# Changes to a minibinder against recombinase NinB

Target, recombinase NinB: MMFRLVHQAARENAIQAIRQAPDGWVVKVTEPTRSLEQNALLHAELQELVGRKWCGMTLDVKQWKRLMTLAWMRATQQGGVLYVQAVDGQGMDVIYQRTSTMSKAEMSELIEYIKAWKAENE

Starting minibinder: FVNFDPKAQRRFNILFNQWFGAYIKVRKAPKDPAKRARLLSVYQEAEAAFRAFLKEIAGDPKGRAYQKTVELLLRVEAEIAELQQ

Predicted structure:
Amino acid sequence: MMFRLVHQAARENAIQAIRQAPDGWVVKVTEPTRSLEQNALLHAELQELVGRKWCGMTLDVKQWKRLMTLAWMRATQQGGVLYVQAVDGQGMDVIYQRTSTMSKAEMSELIEYIKAWKAENE
Amino acid sequence: FVNFDPKAQRRFNILFNQWFGAYIKVRKAPKDPAKRARLLSVYQEAEAAFRAFLKEIAGDPKGRAYQKTVELLLRVEAEIAELQQ
Repeated sequence: MMFRLVHQAARENAIQAIRQAPDGWVVKVTEPTRSLEQNALLHAELQELVGRKWCGMTLDVKQWKRLMTLAWMRATQQGGVLYVQAVDGQGMDVIYQRTSTMSKAEMSELIEYIKAWKAENE
Repeated sequence: FVNFDPKAQRRFNILFNQWFGAYIKVRKAPKDPAKRARLLSVYQEAEAAFRAFLKEIAGDPKGRAYQKTVELLLRVEAEIAELQQ
């Protein structure tokens, strides 16, 4: 059961659910996840990059998303990007947070990063 | 970039990331004096890095790398001034 804490009645309903929950149940309070609107805006910002060459390559939306997410993480998230040996022994792989698990606040920052990067790298 | 040296673009984008990281930290910070002092230091490190890079590329002041670096440095300086209020 999920409660969005947008007004007093919602907060009261959440409190009542906690009081009625069986012993040993877990309560988690988290930031809201990304919205459909943020997903659409992110896609639109990335789509504008698709016609641009980067290092001689033309990249699709998914590839630009990976590059921008990694760059944003390096700028803002200490320890959020890990470089590890590939399990097949053939180089390095990169581990990072996917946008599907980002909070609304993190997604807003990523969108802002992409806009700022585009303005400075036109 | 028009008139873009790839090495200069790489250096600029490293500086851009340093600025963006500082900018986000300031936006998120409480107005605690101790935290503001640390954030000021982070911004001043970024300012110093921008100025050092400008000295390296001063031979082409009409180039896009120089002009973009000056533009972002001015923003960094304005944001430092705001933080000192």

All structures and outcomes described here were predicted by computation, and none was measured in an experiment.

## Mutant 1: F4->Y + K35->L

The starting design served as the first template. Its loop residue F4 gained a hydroxyl group, and K35 in helix 2 lost its charge. Neither had made steady contact with the target.

The mutant ranked lower and was set aside. The new side chains also stayed off the target, while binder Y23 and I24 lost their packing against target E112 and T76, respectively. Any effect was presumably indirect.

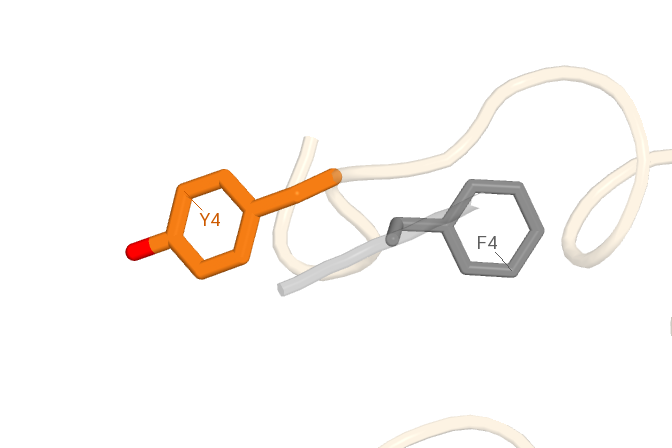
Binder F4->Y, with the old side chain gray and the new one orange; target residues, otherwise blue, are too distant to appear. The close-ups each come from a single predicted structure, whose polar contacts are dashed; the text counts only contacts that most of the models share.

## Mutant 2: A49->S + F50->K

Two nonpolar residues in binder helix 2, neither in regular contact with the target, became serine and lysine.

The modelled interface improved, and this mutant became the template. K50 formed a salt bridge with target E120, whereas S49 found no partner. Binder W19 now packed against target A116, and binder F20 against target W72 and A75, although binder F12, I24 and K68 lost some packing. Placing a positive charge beside a glutamate was the likeliest benefit, but the two changes were not tested separately.

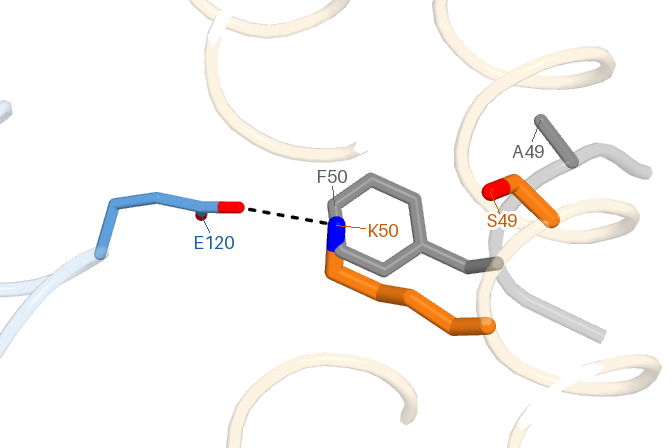
Binder A49->S + F50->K with target E120, the old binder superimposed on the new pose.

## Mutant 3: F1->H + R27->Y + K28->G + K68->R

In the template, loop residue F1 lay against target R52, W117, N121 and E122. On binder helix 1, R27 and K28 formed salt bridges with target E112 and E109, respectively. K68, on helix 3, hydrogen-bonded to the target backbone at A119 and E122.

This mutant scored far below the template and could not be placed reliably on the target. Removing two positive charges opposite glutamates plausibly contributed, as might the smaller, more polar ring at position 1.

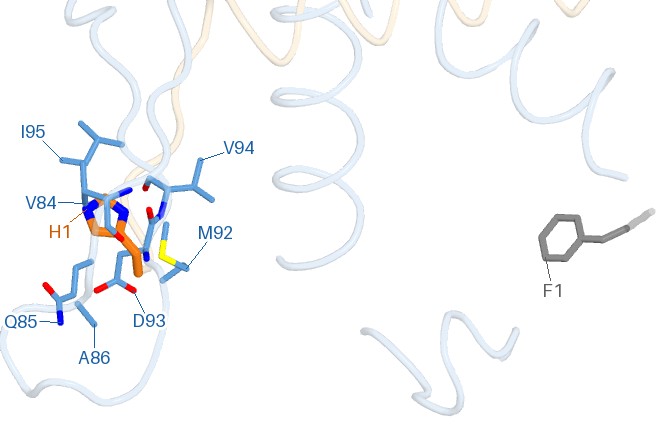
Binder F1->H, overlaid on the template's pose, with target residues including V84, Q85, M92 and D93.

## Mutant 4: V2->A + Q9->Y + F12->I + F20->L

Binder loop residue V2 grazed target N121. Along helix 1, Q9 hydrogen-bonded to that same asparagine, F12 brushed target E120, and F20 nestled among target W72, A75, T76, E109, E112 and Y113.

Together the changes were predicted to impair binding severely, and no dependable pose emerged. Leucine may have been unable to cover the broad surface beneath the F20 ring, though the other changes could have shared the blame.

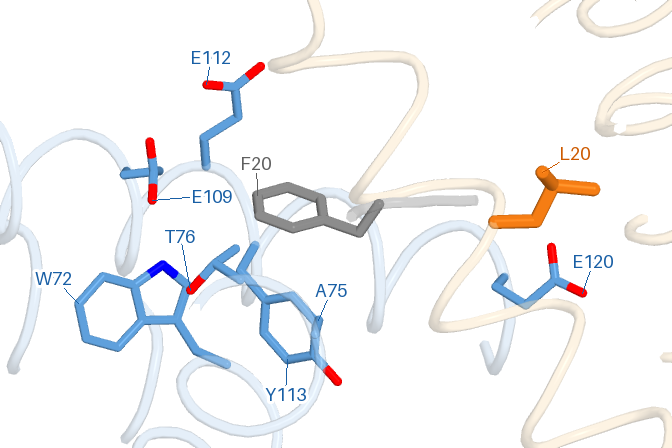
Binder F20->L, placed in the template's pose, with target residues including W72, A75, T76 and Y113.

## Mutant 5: F1->M + E77->K

Methionine replaced the binder's first residue, whose ring had rested on target R52, W117, N121 and E122. Binder E77, a helix 3 residue without a steady partner, had its charge reversed.

The modelled interface deteriorated sharply. M1 packed only against target E122, and K77 made no lasting contact. Binder W19 and F20 lost the packing gained in mutant 2, and binder E71 came near the like charge of target E120. A flexible chain was probably a poor substitute for the flat ring, although the charge reversal may also have mattered.

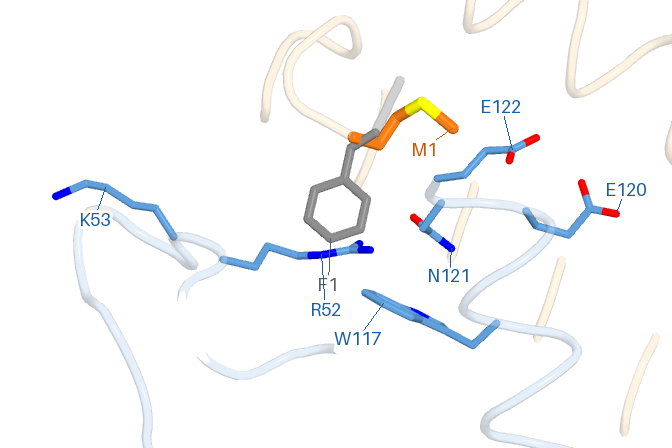
Binder F1->M with target R52, K53, W117, E120, N121 and E122.

## Mutant 6: N13->P + F16->Y + I24->R + R75->Q

Three changes fell on binder helix 1, where N13 hydrogen-bonded to target N121, F16 packed against target Y113, A116, W117 and E120, and I24 leaned on target E109. Binder R75, in helix 3, only skimmed target A119.

The mutant ranked far lower, with its placement uncertain. Proline lacks the backbone NH that a helix needs for hydrogen bonding, and the Y16 hydroxyl may have crowded a snug site. Either could have disrupted the interface.

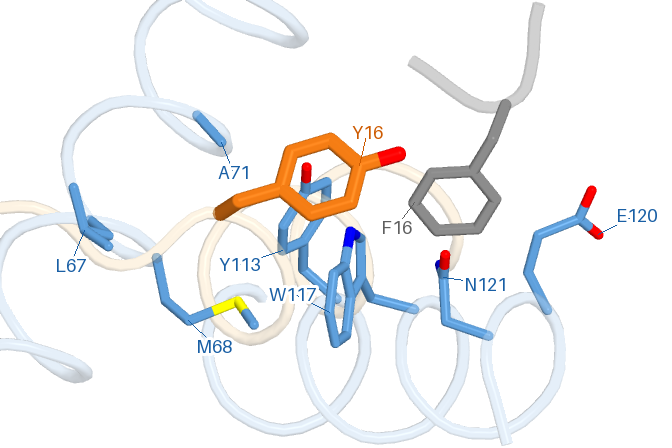
Binder F16->Y in the template's pose, with target residues including A71, Y113, W117 and E120.

## Mutant 7: R27->K + A46->R

Binder R27, the salt-bridge partner of target E112, became lysine. A46 in helix 2, which had no steady contact, became arginine.

The pair scored far below the template and yielded no trustworthy pose. Since position 27 kept its charge and A46 had no interaction to lose, the contacts did not explain the result.

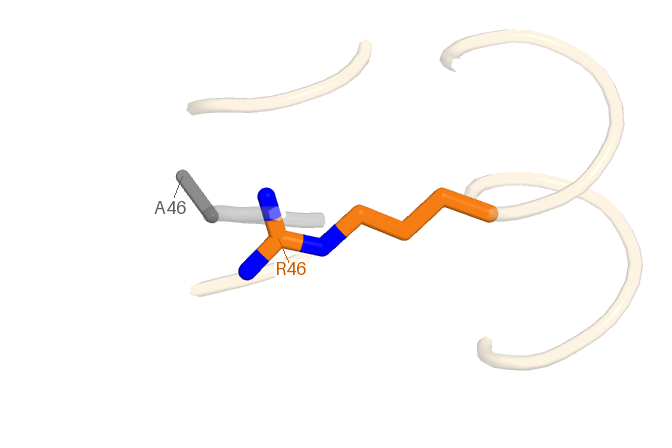
Binder A46->R, overlaid on the template's pose, with no target residue near enough to draw.

## Mutant 8: F1->M + R27->K

This pairing altered the binder ring that lay against target R52, W117, N121 and E122, along with the arginine paired with target E112.

Predicted binding was greatly impaired. K27 preserved the salt bridge, but M1 merely grazed target N121, and binder W19 and F20 lost the same packing as in mutant 5. That recurring pattern pointed toward the shared change, F1->M, without isolating it.

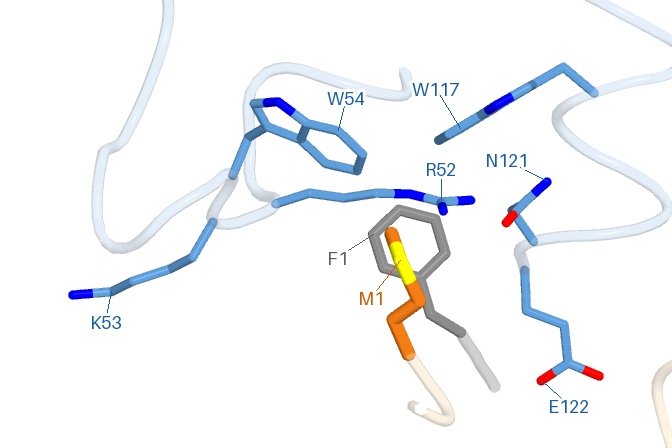
Binder F1->M with target R52, K53, W54, W117, N121 and E122.

## Mutant 9: A46->R + K62->E

Arginine was introduced into binder helix 2, and loop residue K62 became glutamate. Neither original side chain had engaged the target consistently.

The mutant ranked far below the template. No reliable complex was obtained, so the cause remained unclear.

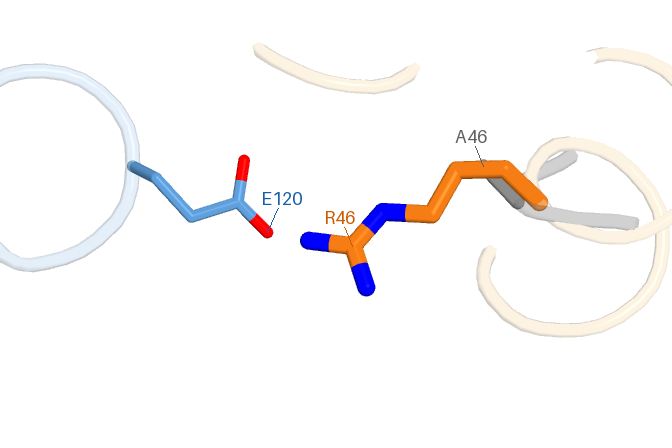
Binder A46->R, placed in the template's pose, with target E120.

## Mutant 10: F1->Y + N17->K + Y23->F + R75->E

On binder helix 1, N17 hydrogen-bonded to target Y113 and the backbone of target A71, while Y23 hydrogen-bonded to target E112. Binder F1 covered the patch around target W117, and R75 lightly touched target A119.

The modelled interface deteriorated greatly, leaving no well-defined pose. Lysine probably could not reproduce the hydrogen bonds of the short N17 amide, and F23 lacked the bonding hydroxyl. E75 also added negative charge near an acidic surface. These possible costs could not be separated.

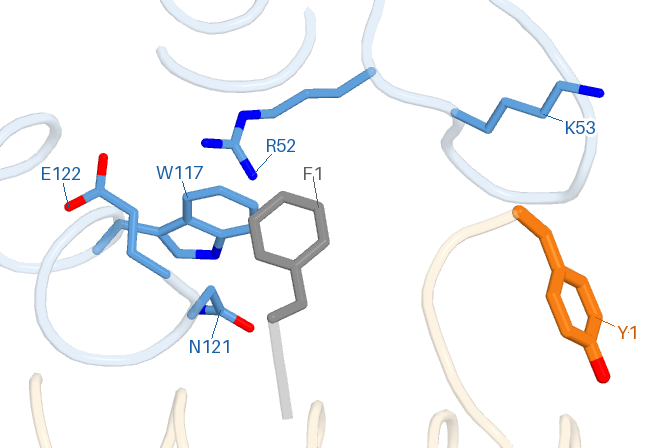
Binder F1->Y in the template's pose, with target R52, K53, W117, N121 and E122.

## Mutant 11: F12->L + I24->D + K28->A + L72->F

Binder I24 and K28 both met target E109, through packing and a salt bridge, respectively. L72 in helix 3 packed against target E120, which binder F12 only brushed.

These changes were predicted to impair binding heavily, and the binder's position was unresolved. Removing a lysine while adding an aspartate near target E109 may have turned attraction into repulsion.

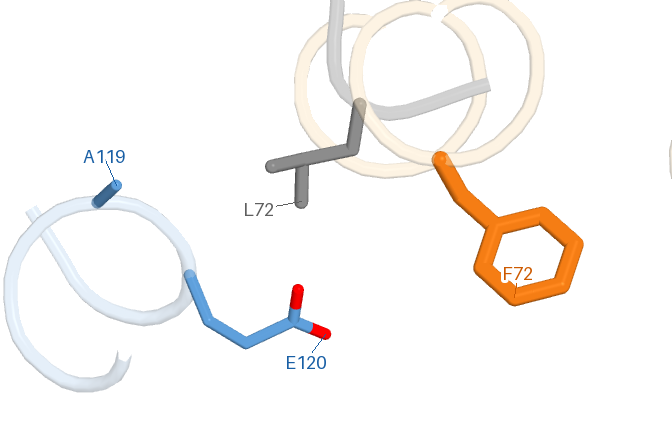
Binder L72->F, overlaid on the template's pose, with target A119 and E120.

## Mutant 12: A46->R + G59->S

Here the helix 2 arginine accompanied a serine in place of binder loop residue G59. Neither position had a steady target partner.

The result scored far below the template, without a credible pose. Glycine permits backbone angles that serine disfavors, so loop strain was possible, but the contacts offered no explanation.

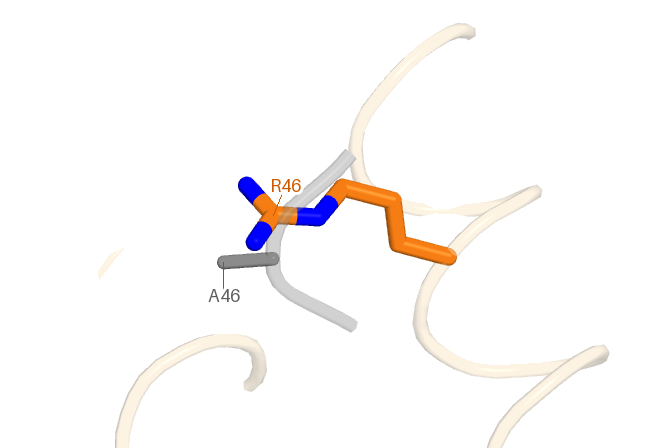
Binder A46->R in the template's pose, with no target residue within drawing distance.

## Mutant 13: K50->H + L74->F

Histidine replaced binder K50, which had formed a salt bridge with target E120. L74 in helix 3, with no regular target contact, became phenylalanine.

The modelled interface deteriorated markedly. Neither new residue held a contact, and binder N13 and N17 lost their hydrogen bonds to target N121 and A71. Binder K68 took up a salt bridge with target E120, but binder E71 also approached that like charge. Histidine is shorter than lysine and mostly uncharged at neutral pH, which probably made it a poor partner for glutamate; a contribution from F74 could not be excluded.

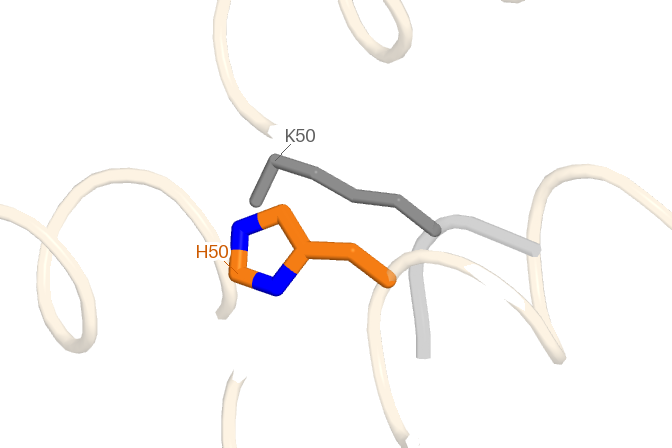
Binder K50->H, the old binder superimposed on the new pose, with no target residue close enough to show.

## Mutant 14: I24->K + R75->M

Binder I24, which packed against target E109, became lysine, and R75, in marginal contact with target A119, became methionine.

The mutant ranked far lower and had no dependable placement. Although lysine could in principle pair with target E109, the site may have needed isoleucine's nonpolar packing more. Loss of the charge at position 75 was another possible cause.

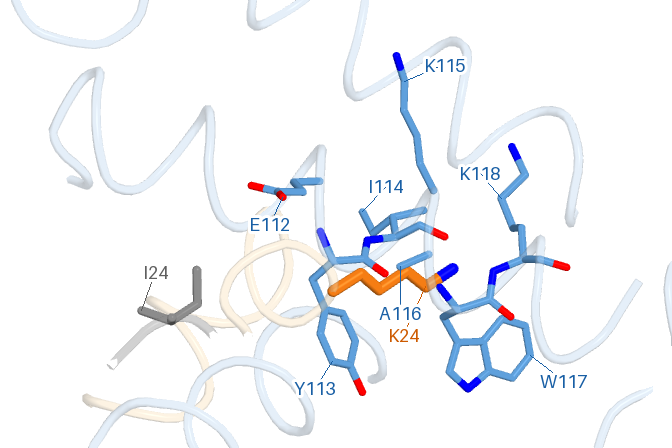
Binder I24->K, overlaid on the template's pose, with target residues E112 through K118.

## Mutant 15: F1->Y + F12->Y

Two binder rings each gained a hydroxyl: F1, seated against target R52, W117, N121 and E122, and F12, at the fringe of target E120.

This mutant scored far below the template. Y1 kept only glancing contact with target N121 and E122, Y12 had no steady partner, and binder K68 lost its hydrogen bond to target E122. The added polarity or bulk may have unseated the first ring, though Y12 could also have contributed.

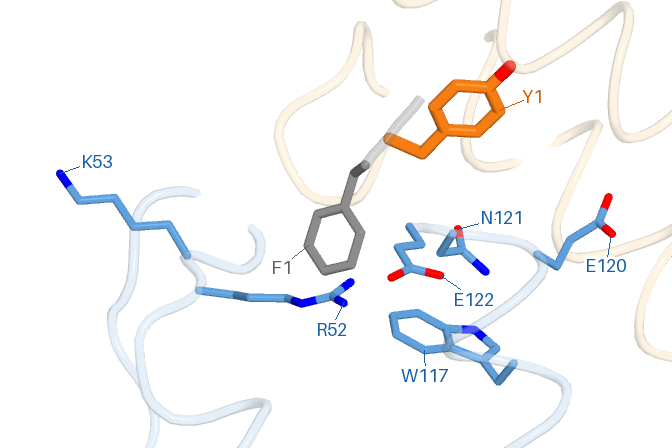
Binder F1->Y with target R52, K53, W117, E120, N121 and E122.

## Mutant 16: F4->Y + R27->K + K31->G + A46->R

In the template, still mutant 2, R27 formed a salt bridge with target E112. Binder loop residues F4 and K31 and helix 2 residue A46 had no steady contacts.

The modelled interface improved, and all four changes were kept. K27 retained the salt bridge, and R46 joined binder K50 in pairing with target E120. Binder Q9 gained packing against target W54, while binder F20 lost its contact with target W72.

The added salt bridge probably helped, yet R27->K + A46->R alone had fared badly in mutant 7. The difference therefore lay in F4->Y, K31->G or both, although neither new residue engaged the target. Altered loop conformation was one possibility, but the contacts did not establish a mechanism.

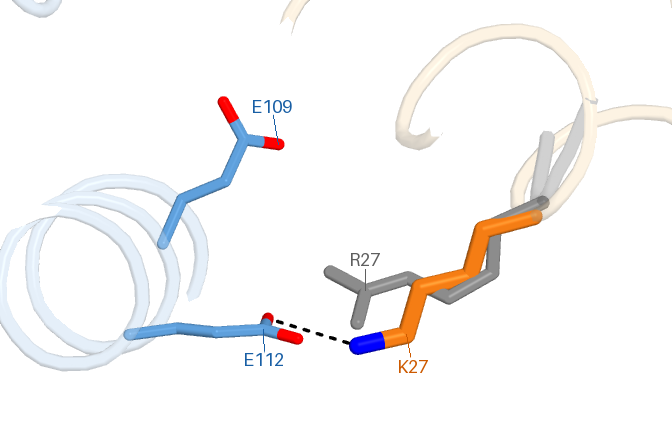
Binder R27->K with target E109 and E112.

## The final design and what the predictions favored

Mutant 16 was the best design overall and ranked far above the start. It carried F4->Y + R27->K + K31->G + A46->R + A49->S + F50->K.

Final sequence: FVNYDPKAQRRFNILFNQWFGAYIKVKKAPGDPAKRARLLSVYQEREASKRAFLKEIAGDPKGRAYQKTVELLLRVEAEIAELQQ

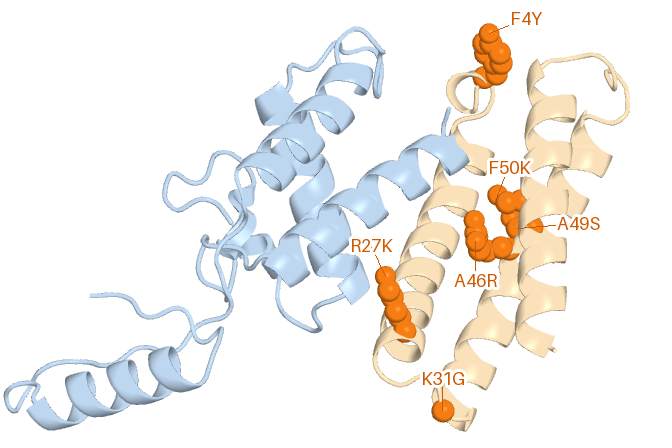
The whole final complex, with the target pale blue, the binder pale orange and side chains that differ from the start as orange spheres.

The predictions favored an aromatic face on binder helix 1, with F16, W19 and F20 covering the target surface around A75, Y113, A116 and W117. Beside it, they favored short amides at binder N13 and N17 and a hydroxyl at Y23 for hydrogen bonding, with nonpolar I24 nearby and phenylalanine at position 1. They also favored positive side chains opposite the target's glutamates: binder K28 for E109, lysine or arginine at position 27 for E112, and R46 and K50 for E120.

Designs ranked much lower when they replaced binder F1, disturbed the packing or hydrogen bonds of helix 1, removed salt bridges, or brought acidic residues toward the target's glutamates. Added positive charge was not sufficient in itself, since R46 was favored in only one combination. Because every mutant carried several changes, these preferences were better supported as a pattern than as rules for single residues.